A three-helix minibinder for an HpcH/HpaI aldolase surface

A helical surface dotted with alanines offers a binder little to grip. Small side chains leave shallow nonpolar patches that must be covered closely, while neighboring lysines, arginines and amides need water or a polar partner. This is the problem posed by a site on an HpcH/HpaI aldolase/citrate lyase domain-containing protein from Betaproteobacteria. Every structure and binding outcome described here is computed rather than measured.

The target sequence is: MTSLPTNTFKQALAANRPLIGLWCNFAFLPTVEALAHAGFDWLLLDMEHTQSNLDTISTQLLALRGTPSAAVVRVPSNDMADVKRLLDAGTTNLMIPNIRSAAEAAEAVSYTRFAPEGLRGVAGSTRGGGYTRYKDYMARANDEIALVLQIESREALEELDAICRVPGVDAVFIGPSDLAASLGHRGQPGHPVVQAAISKAIAIGKAAGKAVGILTVDGKGEPYLEQGATMVGVGSDLHLLVAAADALAARFKMSV

The starting binder, 93 residues long, is: MSEEQKEKADEAAEFIVKMFQEINKLAFKELGKPTEEEKERVVELAKKLDKIMKLLLDLTEETAEEQDKAYEEYKAEAEEEAEKLKEAIERRR

Structure prediction before any mutation:
Amino acid sequence: MTSLPTNTFKQALAANRPLIGLWCNFAFLPTVEALAHAGFDWLLLDMEHTQSNLDTISTQLLALRGTPSAAVVRVPSNDMADVKRLLDAGTTNLMIPNIRSAAEAAEAVSYTRFAPEGLRGVAGSTRGGGYTRYKDYMARANDEIALVLQIESREALEELDAICRVPGVDAVFIGPSDLAASLGHRGQPGHPVVQAAISKAIAIGKAAGKAVGILTVDGKGEPYLEQGATMVGVGSDLHLLVAAADALAARFKMSV
Amino acid sequence: MSEEQKEKADEAAEFIVKMFQEINKLAFKELGKPTEEEKERVVELAKKLDKIMKLLLDLTEETAEEQDKAYEEYKAEAEEEAEKLKEAIERRR
């Protein structure tokens, strides 16, 4: 009761458990709350490509409290202040976009850790510290954070083994759309060269003992699961809503 | 690039895809818990296949003949490394 909760999402990543998730593009509390019980292991609360800010993320974190779905928050960038504020707000699972080197990975790790392990400013009177109620917060906070680094460029692929070996990295996550663009195949994540890069990233991450993730919005996650990827996003709230709405409308346009 | 050059590039990319998919399935999904030797050999195989991937990303009409020759050399190196890795995996069965 007075202890910092164990990060079971982090433990599942380390155990190579398949974790199926969904992207939340609308950044809207009611859709997050509705999706919390759909059976996804994690929901991506995105700050990079949405209108979300700290206030809206904080309400979405509350909606997931006590539900089966873990919150994973994608920060806008690899930024010390954004990471600190989200951790103080009670975020424990972070996704950092566009990591391209071991040095950038090490910076991301340092932003999540109190001294002497990192650069995070010490605070325990926050939601993250249970508003002073977690008696072990200062001793355990650094160890209960899951850090997921997005690999989405040619440069990142070339440095991937080094990135994966940075202490404190829990997973690497493949961004197939940006990776395809970086490889000269914008809009074609299915291109054989892009698929080769994805399979390489899985091999290297798994060989380094790290969880590997990827997003596919078409629901076809099985090919990546068969290769040992375990943090697999299989769609988004936006695509689910739009596809269902389009299909429903089309039923009455073609028949009438 | 000519249509023939595009077809060759796609075949080379598919060779890389099939190689990584096979190794990933065997080493990480089916058997799980790879040995330290297997982990090291996966990295070495990735380095061999990276030579091919770099050829594909940098392919131009002016260098196509030299790249075809380099591709055949790199493919043979990757196939040799893949066989060593598959033999290591089979010893675990």

Below, residues numbered above 150 belong to the target, and those numbered below 100 to the binder. The binder's first helix follows the target from P192 to A207, with V17 over A196, F20 against S199, K200 and A203, and N24 hydrogen bonded to Q227 and the S199 backbone. The second helix adds nonpolar contacts, and salt bridges join D50 to K200 and D58 to R154. Each mutant is built from and compared with the best design so far, called the template.

Upon the substitutions V17A+N24T, the complex is predicted to form far less readily. In the first helix, alanine keeps the contact with A196 but gives up P192 and Q195. Threonine still touches Q227, but loses A203 and both of the asparagine's hydrogen bonds, and a new bond from Q21 to S199 appears not to compensate. The missing amide is a plausible cause, although the two substitutions are not separated.

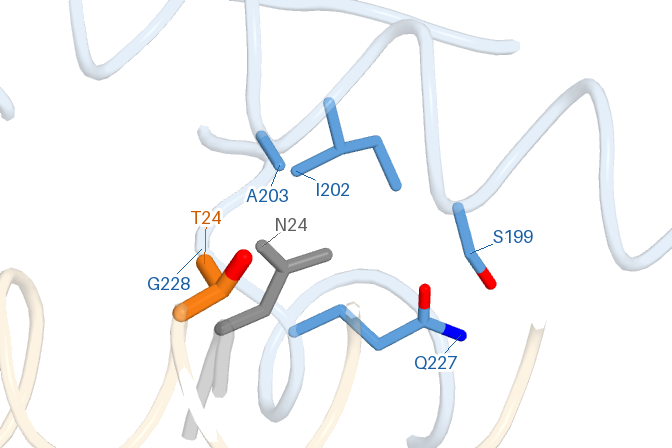
N24T beside target S199, A203 and Q227, with the old side chain gray, the new one orange and target residues blue. Each close-up shows one of several predicted models, with close polar atoms joined by dashes; the text follows the consensus of the predictions, so the two can differ.

V17A+F20Y, when compared with the template, produces tighter predicted binding. A17 again touches only A196, so the same alanine can occur in both a weaker and a stronger design. Y20 covers S199, K200 and A203 as phenylalanine did, while N24 gains I202 and M53 loses A197. A hydroxyl may suit the polar surroundings of the ring, but it shows no hydrogen bond to the target, and neither substitution can be credited alone. This mutant becomes the template.

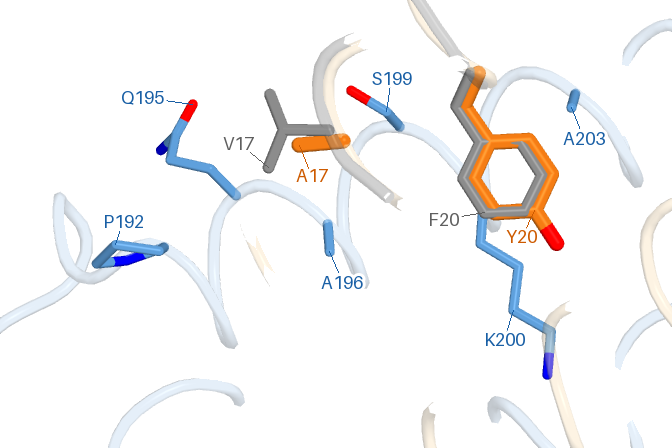
F20Y and V17A with target P192, Q195, A196, S199, K200 and A203.

Of the template and the A17G+V42I mutant, neither is clearly the better predicted binder. Glycine only grazes A196 and S199, isoleucine in the second helix meets the same A203 and A207 as valine, and N24 loses I202. Both changes may be harmless, or they may offset each other. The template stays.

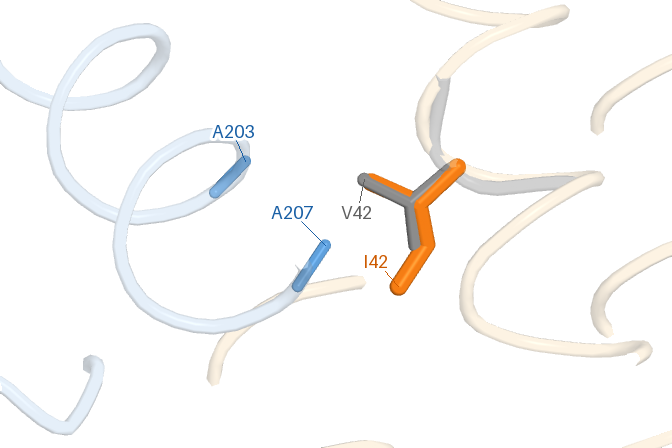
V42I facing target A203 and A207.

Carrying L56V, the binder is expected to attach more firmly. L56, in the second helix, touched V193 in the starting design but has no persistent target contact in the template, and valine only brushes V193. So slight a contact does not explain the gain. L56V joins the template.

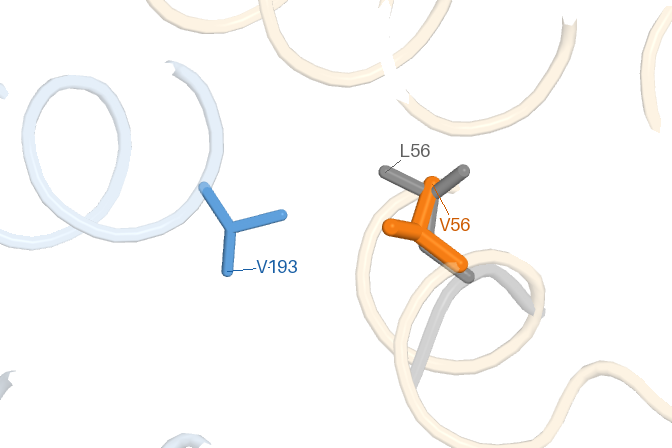
L56V near target V193.

Predicted engagement of the target by the Q5L+A88Q mutant is essentially unchanged. These positions, in the first and third helices, lie away from the target before and after substitution, which fits the outcome. N24 again slips off I202 without evident cost. Neither substitution is kept.

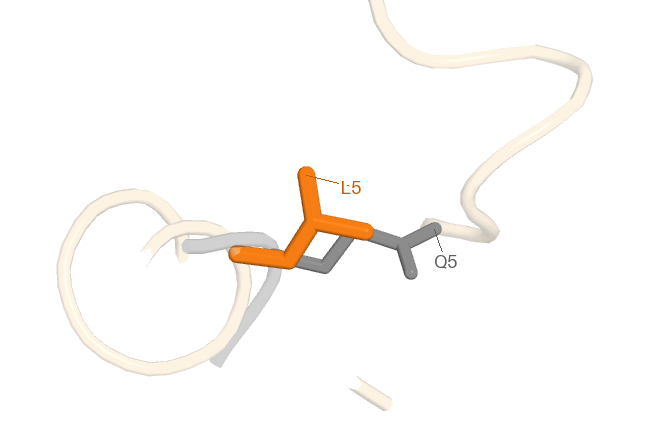
Q5L, with no target residue close enough to be drawn.

What T35S+E38I+V42I does to modelled binding is strengthen it. Position 35, in a loop, and position 38, in the second helix, make no lasting contact with the target in either form. I42 keeps valine's partners, A203 and A207, and its extra carbon might cover these alanines more fully. Yet V42I brought no net gain alongside A17G, so indirect effects of the other two substitutions are also possible. All three enter the template.

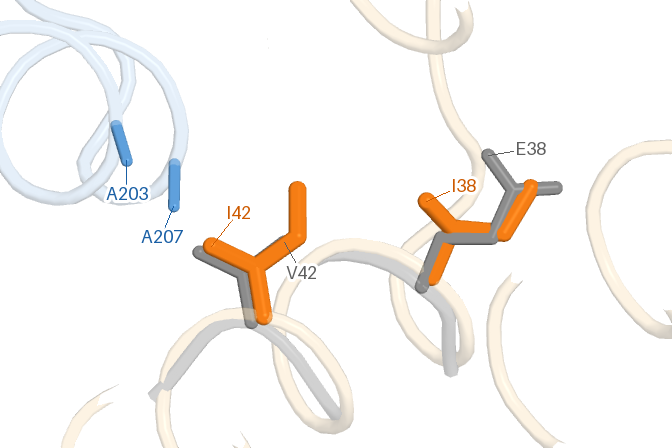
V42I and E38I, with target A203 and A207.

With A13Y, the complex is predicted to form less readily. The first-helix alanine sits against P192 and V193, and tyrosine keeps both while reaching A196. Elsewhere, however, the template's hydrogen bond from D10 to H191 disappears, A46 leaves I204, and L57 leaves L183. The ring probably props the binder away from a surface that a methyl group lets it approach closely. A13 is retained.

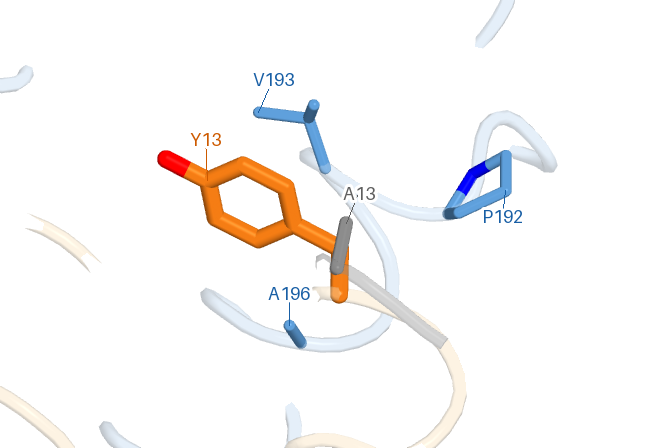
A13Y against target P192, V193 and A196.

A17E gives computed binding about equivalent to that of the template. By now A17 touches Q195 as well as A196, and glutamate meets the same pair. The position seems open enough for the carboxylate to stay in water, where it would cost little and add little. The template keeps alanine.

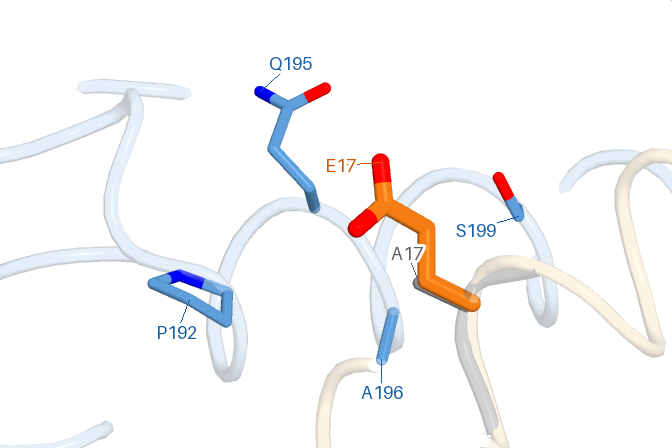
A17E near target P192, Q195, A196 and S199.

Between the template and the A17V+K29F+I42R mutant, the better predicted binder is the template, by a wide margin. No reliable placement on the target emerges, so the new contacts are unknown. Valine was accommodated at 17 in the starting design, which makes the other changes likelier culprits. Phenylalanine replaces a first-helix lysine lying against E226 and G228, and arginine brings a long, charged side chain to the nonpolar patch at A203 and A207.

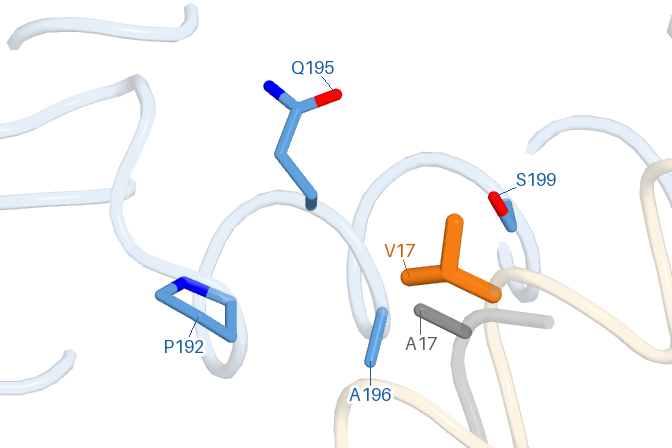
A17V with target P192, Q195, A196 and S199.

Carrying Y20F+F28Y+I38E, the binder is expected to attach far less firmly. F20 keeps the tyrosine's partners, and E38, like I38, stays off the target. Y28, in the first helix, retains A203, K206 and A207 and adds hydrogen bonds to the backbones of both alanines. Although D50 also lies closer against K200, I42 loses A207 and L57 loses R154 and L183. The new bonds may come at the price of displacing the second helix, but two earlier substitutions are also reversed here, so the cause is uncertain. The template stands.

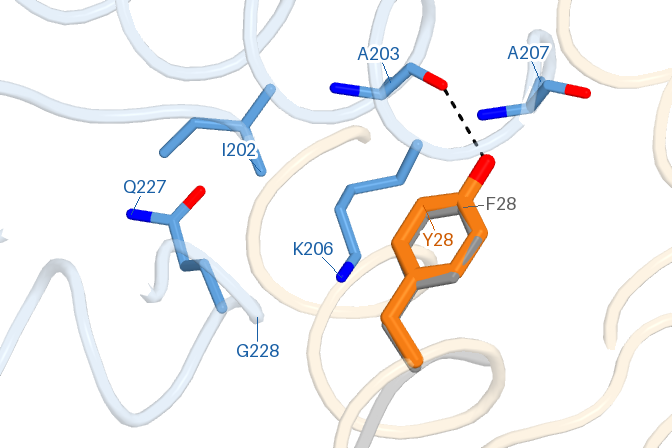
F28Y among target A203, K206 and A207.

Modelled engagement of the target by the D10N+Y20E mutant wanes sharply. In the first helix, N10 preserves the hydrogen bond to H191. E20 touches S199 and K200 and bonds to the K200 backbone, but loses A203, while M53 gains V193. Since the conservative change at 10 keeps its interaction, the likelier cause is the exchange of a broad ring for a carboxylate, which is costly to shield from water. Both substitutions are discarded.

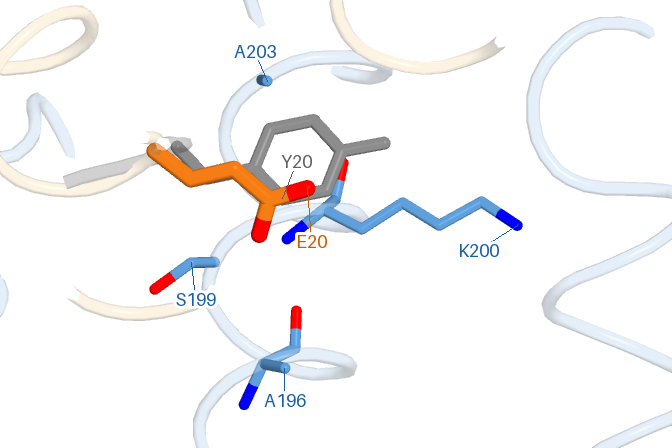
Y20E beside target A196, S199, K200 and A203.

The effect of E14T+I16F+K25D on predicted binding is to weaken it greatly, leaving no dependable model of the complex. In the template's first helix, E14 rests on P192, I16 rests on A196, and K25 skims E226 and Q227. Phenylalanine could crowd A196, aspartate could repel E226, and threonine and aspartate both favor helices less than the residues they replace. These possibilities cannot be told apart, and the template is unchanged.

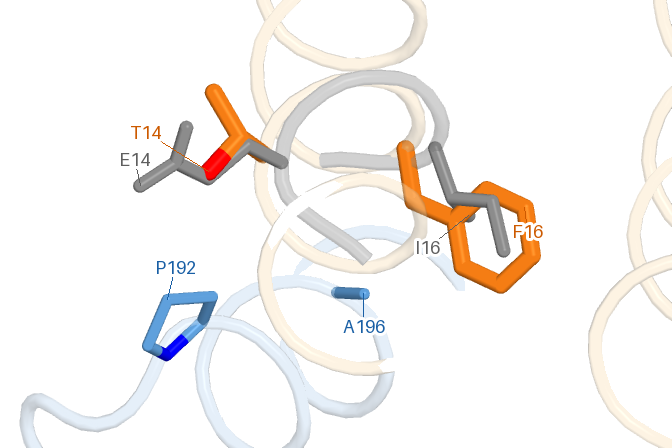
I16F and E14T overlaid on the template's pose, near target P192 and A196.

Upon the single substitution Y20R, the complex is predicted to form far less readily. Tyrosine spans S199, K200 and A203, whereas the arginine mutant has no trustworthy bound arrangement. This isolates position 20 as a sensitive site. Arginine presumably fails to replace the ring's nonpolar face, and it would bring a positive charge close to K200. Y20 remains.

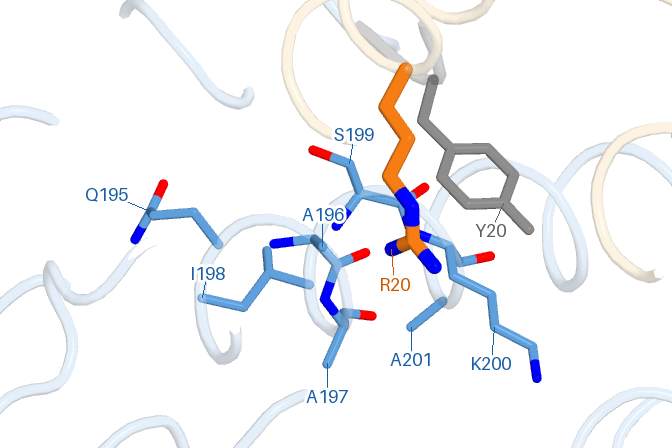
Y20R overlaid on the template's pose, with target residues Q195 through A201.

Y20P+N24L produces much looser computed binding than the template. Proline touches only S199 and, lacking a backbone NH, is likely to distort the first helix. Leucine meets S199, A203 and Q227 but cannot make the amide's hydrogen bonds. Contacts also shift further along: D10 releases H191 and A13 leaves P192 and V193, while A17, M53 and L57 pick up new neighbors. Either substitution could be damaging, and neither is kept.

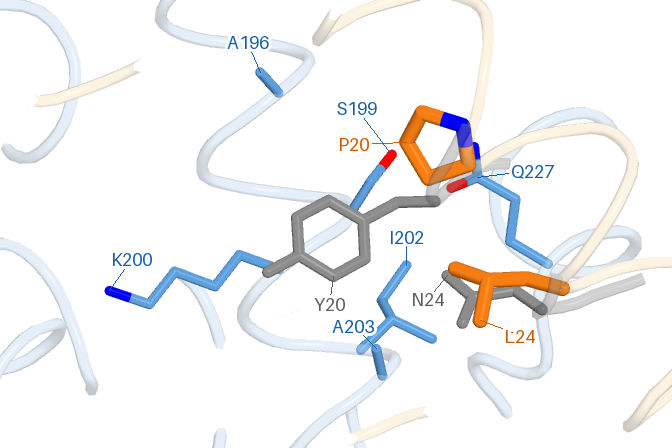
N24L and Y20P with target S199, K200, A203 and Q227.

Of the template and the N24D mutant, the better predicted binder is the template. Aspartate forms a salt bridge with K206 and still touches Q227, but loses A203 and the hydrogen bonds to Q227 and the S199 backbone. Nearby, Q21 leaves Q227, F28 leaves A203, and K29 trades its close fit against E226 for a bond to that residue's backbone. Aspartate has nearly the shape of asparagine, so the result suggests a need for the amide's hydrogen bond donor, which threonine and leucine also failed to replace.

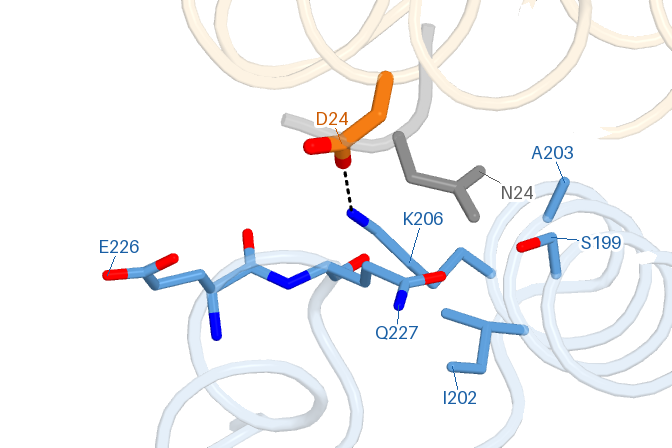
N24D among target S199, A203, K206 and Q227.

Bearing Y20F+I42V+L57P, the binder is expected to attach less firmly. F20 and V42 keep the partners of the residues they replace. Proline, at the end of the second helix, abandons the leucine's contacts with R154 and L183. The adjacent D58 loses its salt bridge to R154, and A46 leaves I204. Disruption of this helix end is a reasonable explanation, although the two reversions may contribute. The template is retained.

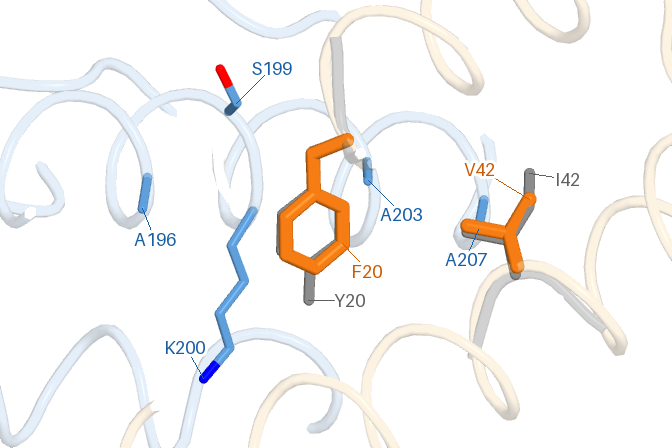
Y20F and I42V with target S199, K200, A203 and A207.

Predicted engagement of the target by the D10K+K29R mutant stays about the same. K10 gives up the hydrogen bond to H191 and leans on P192 instead. R29 keeps E226 and G228 and adds a hydrogen bond to the L225 backbone. These outlying positions may be tolerant, or the loss and gain may cancel. Neither substitution is adopted.

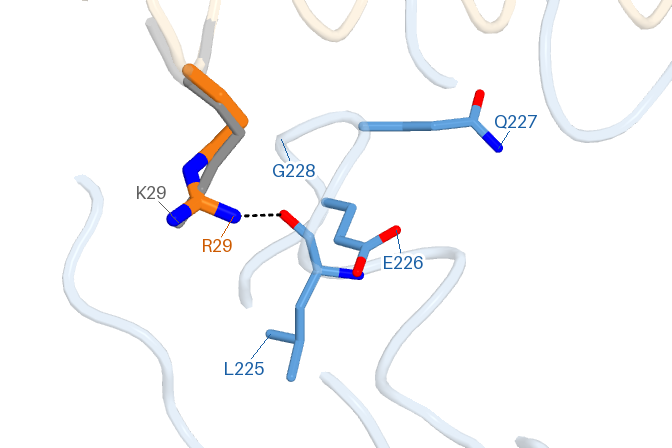
K29R beside target L225, E226, Q227 and G228.

The best design overall carries V17A+F20Y+T35S+E38I+V42I+L56V. Its interface is modelled with confidence, and it is predicted to bind far better than the starting design.

Its sequence is: MSEEQKEKADEAAEFIAKMYQEINKLAFKELGKPSEEIKERIVELAKKLDKIMKLVLDLTEETAEEQDKAYEEYKAEAEEEAEKLKEAIERRR

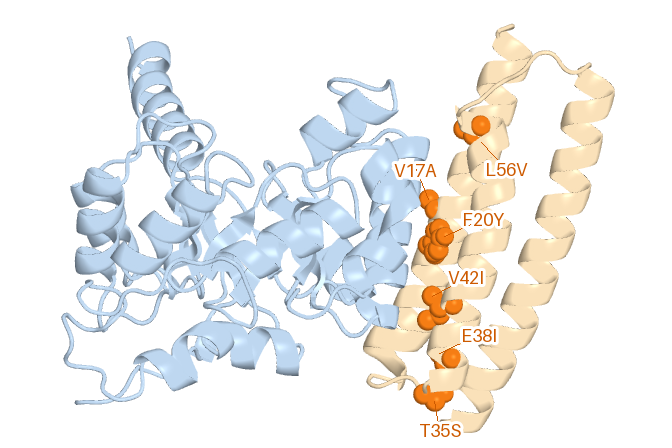
The final complex, with the target pale blue, the binder pale orange and the side chains that differ from the start as orange spheres.

For this target, the predictions favor a first helix that holds an aromatic ring at 20 across S199, K200 and A203, with tyrosine in the best design, and an asparagine at 24 bonded to Q227 and the S199 backbone. They favor a small residue at 13 against P192 and V193, while position 17 accepts alanine or glutamate. Nonpolar side chains complete the best interface: I16 at A196, F28 and I42 around A203 and A207, and L57 at L183 and R154. The salt bridges from D50 to K200 and D58 to R154 are retained, though never tested alone. Valine is preferred to leucine at 56, for reasons the contacts leave open.

The predictions most directly disfavor a bulky ring at 13, arginine at 20 and aspartate at 24. Combined mutants also caution against proline at 20 or 57, glutamate at 20 and arginine at 42. On this surface, an added hydrogen bond or salt bridge does not appear to repay the loss of close fit along the two helices.